Editing an antibody Fv against an archaeal protein

The target is an archaeal Type I restriction enzyme R protein N-terminal domain-containing protein.

Target sequence: MYNGTFTKAELENLINFCLQKLRRLDRYLLDEEVNERTITHKLAEYLQQQIPEFNVDCEYNRFKQRDIKDIVKRLELPKDNNNWDDTKLSPVIPDIIIHERGPHGKNILVIEVKKSSSSSSETLDRNKLIAFTTDPLNYELGLFLKIGLDNEDDIMDWYFHGARIN

Starting Fv, numbered sequentially along each chain: VH: QVQLVQSGAEVKKPGASVKVSCKASGFTYTHSADHWVRQAPGQRLEWMGWIEAKRGIEIYDAKFQGRVTITRDTSASTAYMELSSLRSEDTAVYYCARNLSHSMFRLVWGQGTLVTVSS VL: DIVMTQSPDSLAVSLGERATINCKSSQSLLEGGPQLIPLAWYQQKPGQPPKLLIYWASTRASGVPDRFSGSGSGTDFTLTISSLQAEDVAVYYCKQYDGTSTFGGGTKVEIK

The two are predicted to dock like this:
């Protein structure tokens, strides 16, 4: 049972364990080039199983609106006029977060997930990790995770205080 | 009052090691990285490395890899930089620095420690 | 490692005139929009540690006068002092902070 602080190595081992489980139990999703959201949700499920004392949330949209607007501005994303609803996802919302829900909860890890076959830009994903690991959201670590397909290795680029650390 | 206070000047012979301390006071932020930067007389600033001890993160500049070790004693809120196999070109002012927030650019600096390497 | 190259090595500017300092990185520092570029500028006076002026390439740090501005993207960055003051005599450094933390060679600014 964790007491609220993870080392980078502990998180990396956790991610690798869950990726192995994904490959063992869900190979069809990887082989059939299914939507990244489907793979992301399975990964988050396996992560949640390993750390029941924390919340592992996909596409979490209950950040303070002030904070999200600030990030949207910093990343120069197209504006949606500050009006969000539950059926629309802002491009700034992270794929997976590990945190404690609530106004005083710890913000532990933010993850952006890509498949190696994806043609979409990685630049936004990496800048989201920079933004989320700095003021005001202050996630302790960020992970850019590119899941290897077709014999490609996984890529894990770690972020700390807005800086890539590997 | 947030402050970093470094140990005093040192004179060393070539081939020796030096260990400079950096004691923090007034810090309530617990996720700070310990940075070390040196500056030889009349020369540019030269980043040596930083660590974040609680998360087990260490990044050293390639020029110093294998000769520099940065550590932190969290019980005393003190960081250390040890540089081994000293040469005359290691003569410099050595600075510690620590971030107050989730950023790698907004730093509090120590006063500097002159290390002189001479025969 | 990313190498940061500054030019010129020294610069003499008359009081009230514009000073322009250039910094070039050996690798692109692009990580999305122009506001998240991991490039900072520092001012250093003799016997003192560096003082932060600019971060994210163009964001002025708190308490820094409006005459200081930063610009650029990719590999080419500029610090501008729009109207040089006597207290601006110093050495100026760019620094990348994408993992490692590499300083440029510095630019000494003097009164002409």
């Amino acid at each position: 049972m964790y007491n609220g602080t993870f080392t980078k190595a502990e998180l990396e081992n956790l991610i690798n364990f869950c990726l192995q489980k994904l490959r063992r139990l869900d190979r069809y999703l990887l082989d059939e080039e299914v939507n990244e959201r489907t793979i992301t949700h399975k990964l988050a499920e396996y992560l949640q199983q390993q750390i029941p004392e924390f919340n592992v949330d996909c596409e979490y949209n209950r950040f303070k609106q002030r904070d999200i607007k600030d990030i949207v501005k910093r990343l120069e994303l197209p504006k949606d006029n500050n009006n969000w609803d539950d059926t629309k996802l802002s491009p700034v919302i992270p794929d997976i977060i590990i945190h404690e829900r609530g106004p005083h909860g710890k913000n532990i890890l933010v993850i952006e997930v890509k498949k190696s076959s994806s043609s979409s830009s990685e630049t936004l994903d990496r800048n989201k990790l920079i933004a989320f690991t700095t003021d005001p959201l202050n996630y302790e670590l960020g992970l850019f995770l590119k899941i290897g397909l077709d014999n490609e290795d996984d890529i894990m680029d770690w972020y700390f205080h807005g800086a890539r650390i590997n | 009052q947030v402050q970093l206070v470094q140990s005093g000047a040192e004179v060393k012979k070539p081939g020796a090691s030096v260990k400079v301390s950096c004691k923090a006071s007034g810090f309530t932020y617990t996720h700070s990285a310990d940075h070390w930067v040196r500056q030889a007389p009349g020369q540019r600033l030269e980043w040596m490395g930083w660590i974040e001890a609680k998360r087990g993160i260490e990044i050293y500049d390639a020029k110093f890899q294998g000769r520099v070790t940065i550590t932190r004693d969290t019980s005393a809120s003190t960081a250390y930089m040890e540089l081994s196999s000293l040469r005359s070109e290691d003569t410099a002012v050595y600075y510690c620095a620590r971030n107050l927030s989730h950023s790698m650019f907004r730093l509090v600096w120590g006063q500097g420690t002159l290390v002189t390497v001479s025969s | 490692d990313i190498v940061m190259t500054q030019s010129p090595d020294s610069l003499a500017v008359s009081l009230g005139e514009r000073a322009t300092i250039n910094c070039k990185s050996s690798q692109s520092l692009l990580e999305g929009g122009p506001q998240l570029i991991p490039l900072a500028w520092y001012q250093q006076k003799p016997g003192q540690p560096p003082k932060l002026l600019i971060y994210w390439a163009s964001t002025r740090a708190s308490g820094v006068p409006d005459r200081f501005s930063g610009s650029g993207s990719g590999t080419d960055f500029t610090l501008t002092i729009s109207s040089l003051q006597a207290e601006d005599v110093a050495v100026y450094y760019c620094k990348q902070y994408d993992g490692t933390s590499t300083f440029g060679g510095g630019t000494k600014v003097e009164i002409k």

Every structure and every effect on binding described here comes from computation, not experiment.

Problem: Does light-chain Q35I make the starting Fv a weaker binder?

Solution: No, a stronger one, by prediction. Glutamine rests against target R74, whereas isoleucine meets target L75, a hydrophobic pairing that may explain the gain. Light-chain L36 trades target N127 for A131, and light-chain P34 leaves target E76. This design becomes the template, the best so far, on which further edits are made.

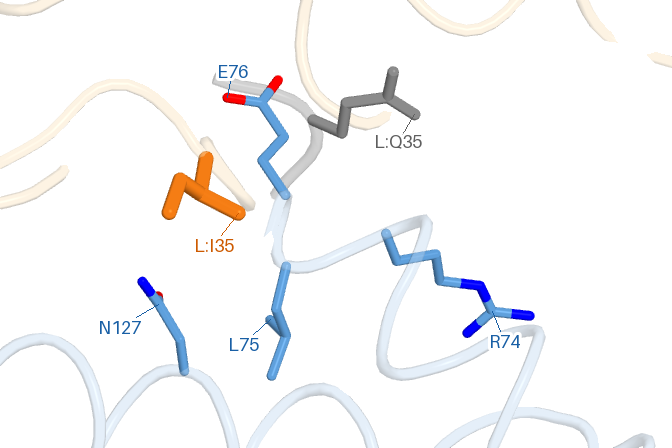
Light-chain Q35I near target R74, L75 and E76, with the old side chain gray, the new one orange and target residues blue. These views use one predicted model apiece and draw its polar contacts as dashes; the text follows the consensus of the predictions, so the two can differ.

Problem: Is light-chain L36H an upgrade?

Solution: No, a large predicted downgrade. Leucine nestles against target L75, I130 and A131, a nonpolar patch that probably suits polar histidine poorly. The variant cannot be placed reliably, so its contacts are unknown.

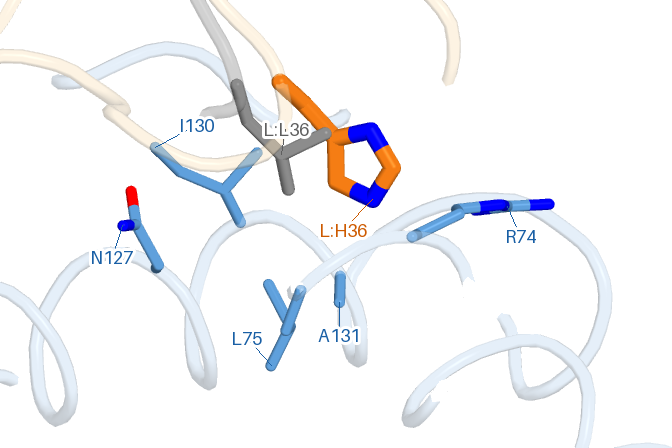
Light-chain L36H laid onto the earlier design's pose, near target L75, I130 and A131.

Problem: Suppose heavy-chain H31Y + light-chain I35D are present. Does the Fv become a poorer binder?

Solution: Yes, a far poorer one is predicted. In the template, the histidine hydrogen-bonds to target E140 and the isoleucine touches target L75. A charge beside that leucine could be costly, but with two edits and no trustworthy structure, neither can be singled out.

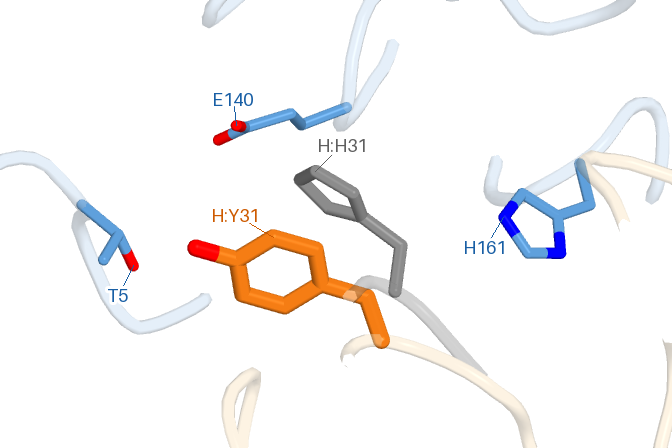
Heavy-chain H31Y with target T5, E140 and H161.

Problem: The heavy-chain R55P + light-chain L30Y design and the template bind about equally. True or false?

Solution: False; the variant is predicted to bind worse. Proline keeps the backbone hydrogen bond to target K8 but exchanges arginine's salt bridge with target E140 for packing against T7, K8, L141 and F160. Where leucine grazes target N127, tyrosine lies against T123, R126 and N127 and bonds to the T123 backbone. Added contacts do not guarantee improvement, and the template stays.

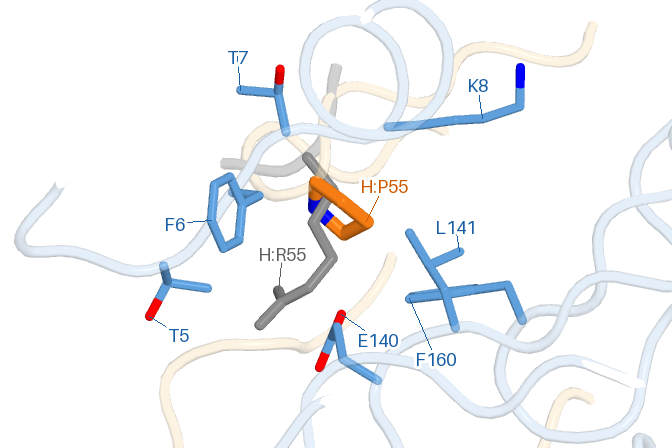
Heavy-chain R55P with target K8, E140, L141 and F160.

Problem: Does heavy-chain S103T weaken binding?

Solution: No, predicted binding is essentially unchanged. Both small hydroxyl side chains only brush target H161, so the extra methyl group seems to have little to do. The template keeps serine.

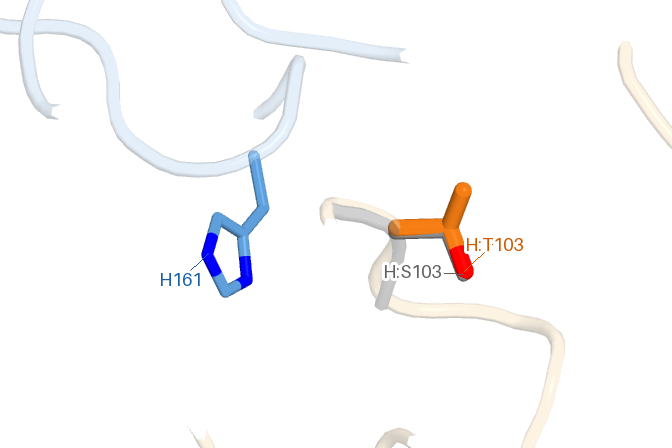
Heavy-chain S103T beside target H161.

Problem: Is heavy-chain H31E + light-chain E31T an upgrade?

Solution: No, more of a sidegrade in the model, and it is not adopted. On the heavy chain, a hydrogen bond to target E140 gives way to a like charge close by. On the light chain, a faint touch on target T123 disappears. The histidine's hydrogen bond appears dispensable.

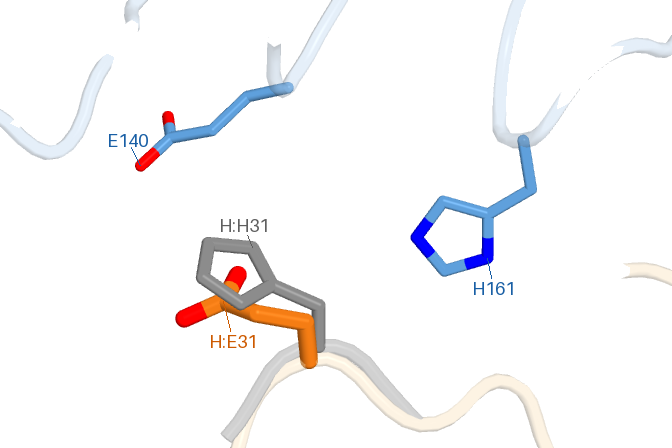
Heavy-chain H31E with target E140 and H161.

Problem: Suppose light-chain I35V is present. Is the Fv a poorer binder?

Solution: No, it is predicted to be about as good as before. Valine contacts target N127 instead of L75, suggesting that a branched nonpolar residue serves here even without that particular partner. Isoleucine stays.

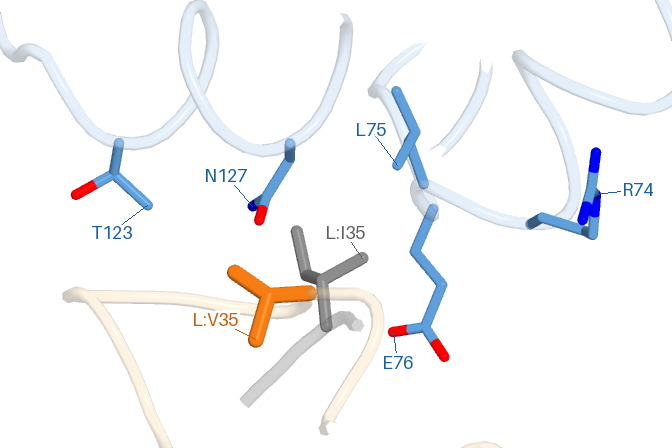
Light-chain I35V with target L75 and N127.

Problem: Light-chain L30R + Y97K binds about as well as the template. True or false?

Solution: False; computed binding is far worse. The leucine only skims target N127, and the tyrosine target A163, so lost contacts explain little, and no reliable pose emerges. The new positive charges might repel nearby target arginines or unsettle the binder's loops.

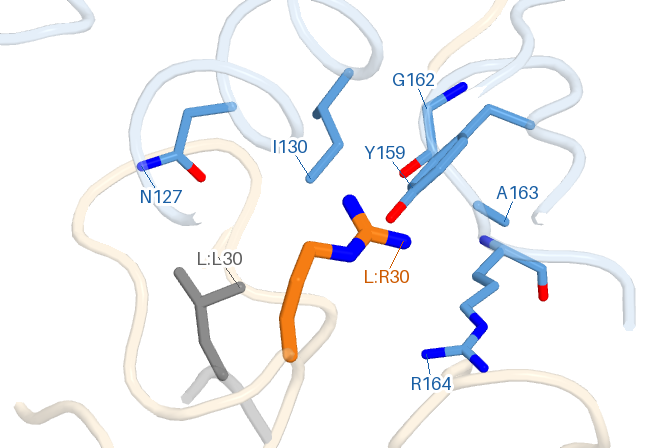
Light-chain L30R laid onto the earlier design's pose, near target N127, A163 and R164.

Problem: Does light-chain L36I + D98Q make a weaker binder?

Solution: Yes, much weaker, by prediction. Isoleucine retains target L75, I130 and A131 and adds R74, although light-chain W56 loses target I130. Glutamine hardly reaches target R164, whose backbone the aspartate hydrogen-bonds. Either the lost bond or the altered packing could be responsible.

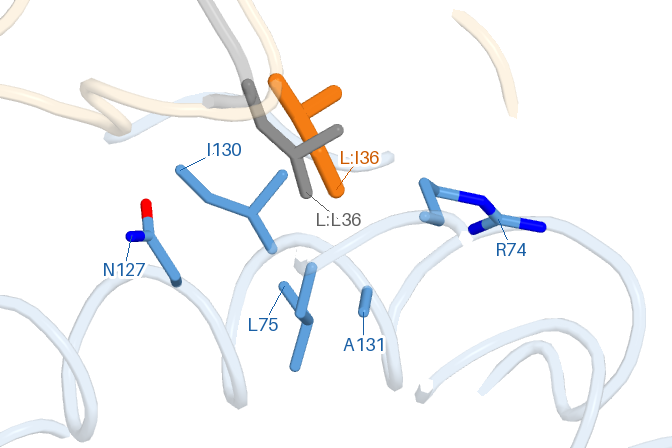
Light-chain L36I with target R74, L75, I130 and A131.

Problem: Is heavy-chain I59Y an upgrade?

Solution: No, a predicted downgrade. Both side chains lean on target I165, so the contacts do not explain it; the larger ring may simply fit less well.

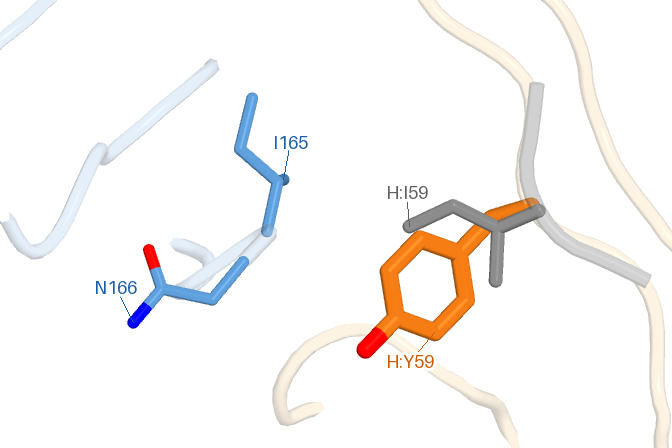
Heavy-chain I59Y with target I165 and N166.

Problem: Suppose heavy-chain R55L + light-chain G32F are present. Does the Fv become a poorer binder?

Solution: No, a far better one is predicted, and this design becomes the template. Leucine gives up the salt bridge to target E140, keeps the backbone bond to K8, and settles against L141 and F160. Phenylalanine lies against target R164, whereas glycine merely grazes target T123. Heavy-chain N99 gains packing on target H161, while heavy-chain M104 gains a backbone bond to it and contact with target A163. Burying more nonpolar surface plausibly helps, but neither edit is tested alone. Proline also reaches target L141 and F160 in a design that fares worse, so those contacts are no guarantee.

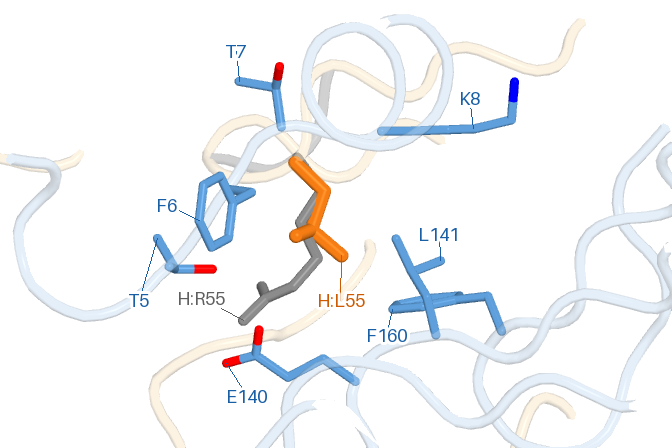
Heavy-chain R55L with target K8, E140, L141 and F160.

Problem: Heavy-chain H31Y + L55Y and the new template bind about equally. True or false?

Solution: False; the variant is modelled to bind far worse. Heavy-chain Y31 still touches target E140 but lacks histidine's hydrogen bonds to E140 and H161. Heavy-chain Y55 keeps target K8 and L141 but swaps F160 for E140. The recent gains on target H161 also vanish, perhaps because two bulky rings displace the loops.

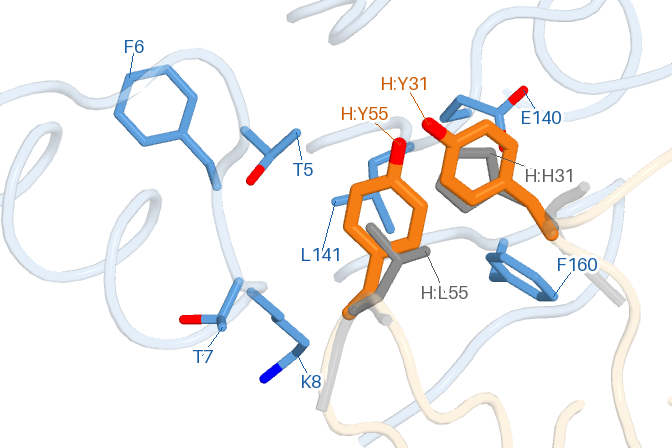
Heavy-chain H31Y + L55Y with target K8, E140, L141 and F160.

Problem: Does light-chain F32Y weaken binding?

Solution: No, computed binding is about the same. The ring stays on target R164, adding contact with I130 and hydrogen bonds to R164 and N127. Such bonds may only repay the cost of displacing water. Phenylalanine stays.

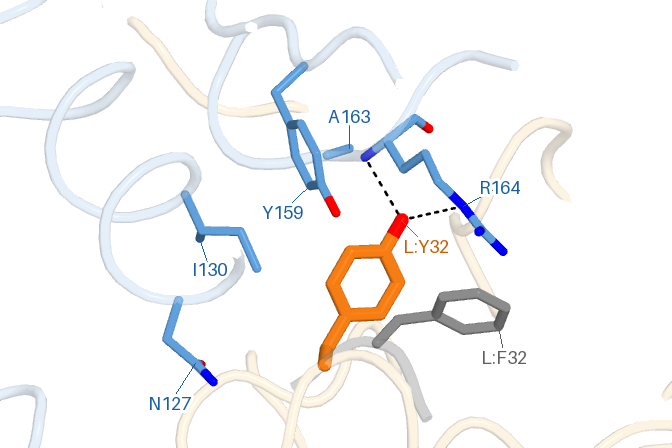
Light-chain F32Y with target N127, I130 and R164.

Problem: Is heavy-chain H102I + light-chain D98G an upgrade?

Solution: No, a steep predicted downgrade. Isoleucine touches target T134, N138 and H161, as histidine does. Glycine makes a backbone bond to target R164 in place of the salt bridge that aspartate forms in this template. Heavy-chain M104 also loses its backbone bond to target H161. The cause could be the missing charge, a nonpolar residue among polar neighbours, or both.

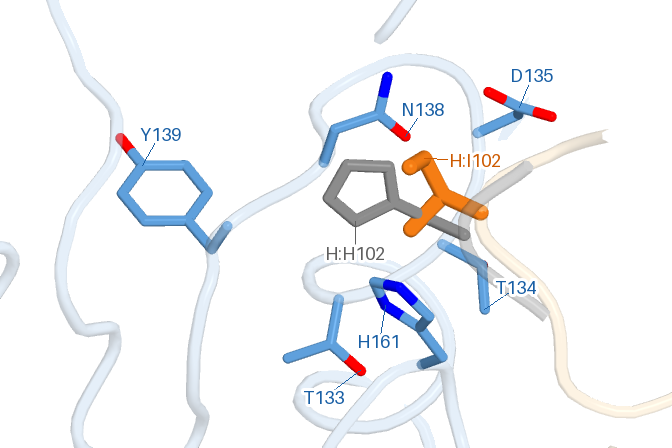
Heavy-chain H102I with target T134, N138 and H161.

Problem: Suppose light-chain E31D + F32Y are present. Is the Fv a poorer binder?

Solution: No, it is expected to be about as good, and the template stands. Either acid scarcely meets target R126. The ring moves from target R164 to R126, with a backbone hydrogen bond to T123, which suggests this loop has more than one workable arrangement.

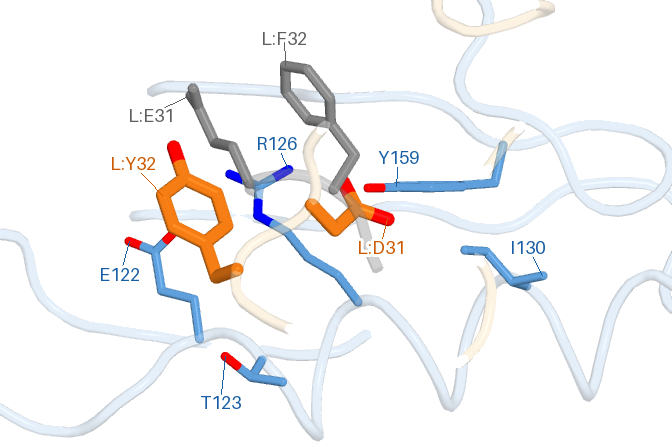
Light-chain E31D + F32Y near target T123 and R126, with the old binder laid onto the new pose.

Problem: Heavy-chain H102N and the template bind about equally. True or false?

Solution: True, about equally in the prediction. Asparagine preserves contact with target T134, N138 and H161 and adds a hydrogen bond to N138, while heavy-chain H31 loses its backbone bond to target H161. A smaller polar residue seems adequate, though the template keeps histidine.

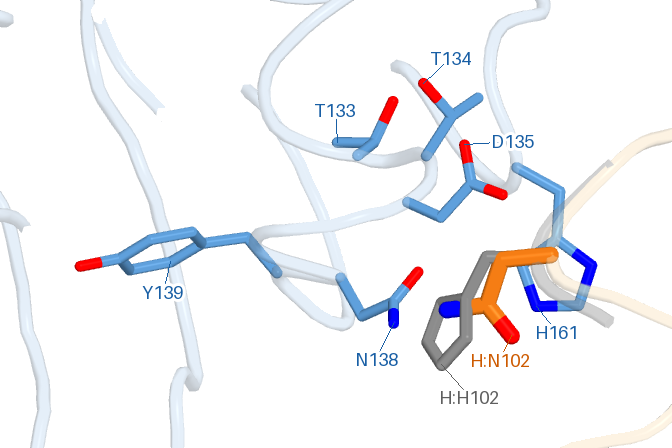
Heavy-chain H102N with target T134, N138 and H161.

Problem: Does light-chain W56E make a weaker binder?

Solution: No, predicted binding holds about level. Tryptophan covers target R74 and I130, whereas glutamate forms a salt bridge with R74. Charge pairing apparently offsets the lost packing, and the edit is not carried forward.

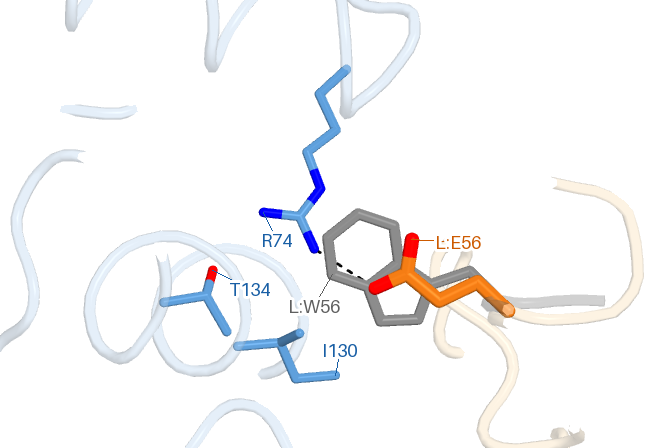
Light-chain W56E with target R74, I130 and T134.

The best design overall is heavy-chain R55L + light-chain G32F + light-chain Q35I. It is predicted to bind far better than the start, with a confidently modelled interface.

Final sequence: VH: QVQLVQSGAEVKKPGASVKVSCKASGFTYTHSADHWVRQAPGQRLEWMGWIEAKLGIEIYDAKFQGRVTITRDTSASTAYMELSSLRSEDTAVYYCARNLSHSMFRLVWGQGTLVTVSS VL: DIVMTQSPDSLAVSLGERATINCKSSQSLLEFGPILIPLAWYQQKPGQPPKLLIYWASTRASGVPDRFSGSGSGTDFTLTISSLQAEDVAVYYCKQYDGTSTFGGGTKVEIK

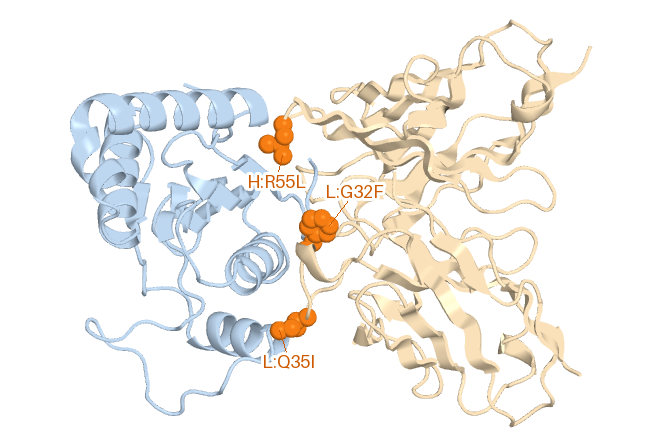
The final complex, with the target pale blue, the binder pale orange and side chains that differ from the start as orange spheres.

What does this target want? The predictions favor hydrophobic cover on two patches. Target L141, F160 and I165 are met by heavy-chain W50, L55, I57 and M104, though only position 55 is varied. Target L75 and I130 favor leucine at light-chain 36, with isoleucine or valine beside it at 35. Around target R164, the favored designs carry phenylalanine or tyrosine at light-chain 32 and aspartate at light-chain 98. The best design also makes backbone hydrogen bonds to target K8, H161 and R164. Heavy-chain 102 accepts polar histidine or asparagine, and light-chain 56 accepts tryptophan or glutamate.

The predictions disfavor histidine at light-chain 36 and tyrosine at heavy-chain 59. Paired edits warn, less specifically, against tyrosine at heavy-chain 31, proline or tyrosine at heavy-chain 55, isoleucine at heavy-chain 102 or light-chain 36, aspartate at light-chain 35, positive charges at light-chain 30 and 97, and giving up light-chain D98.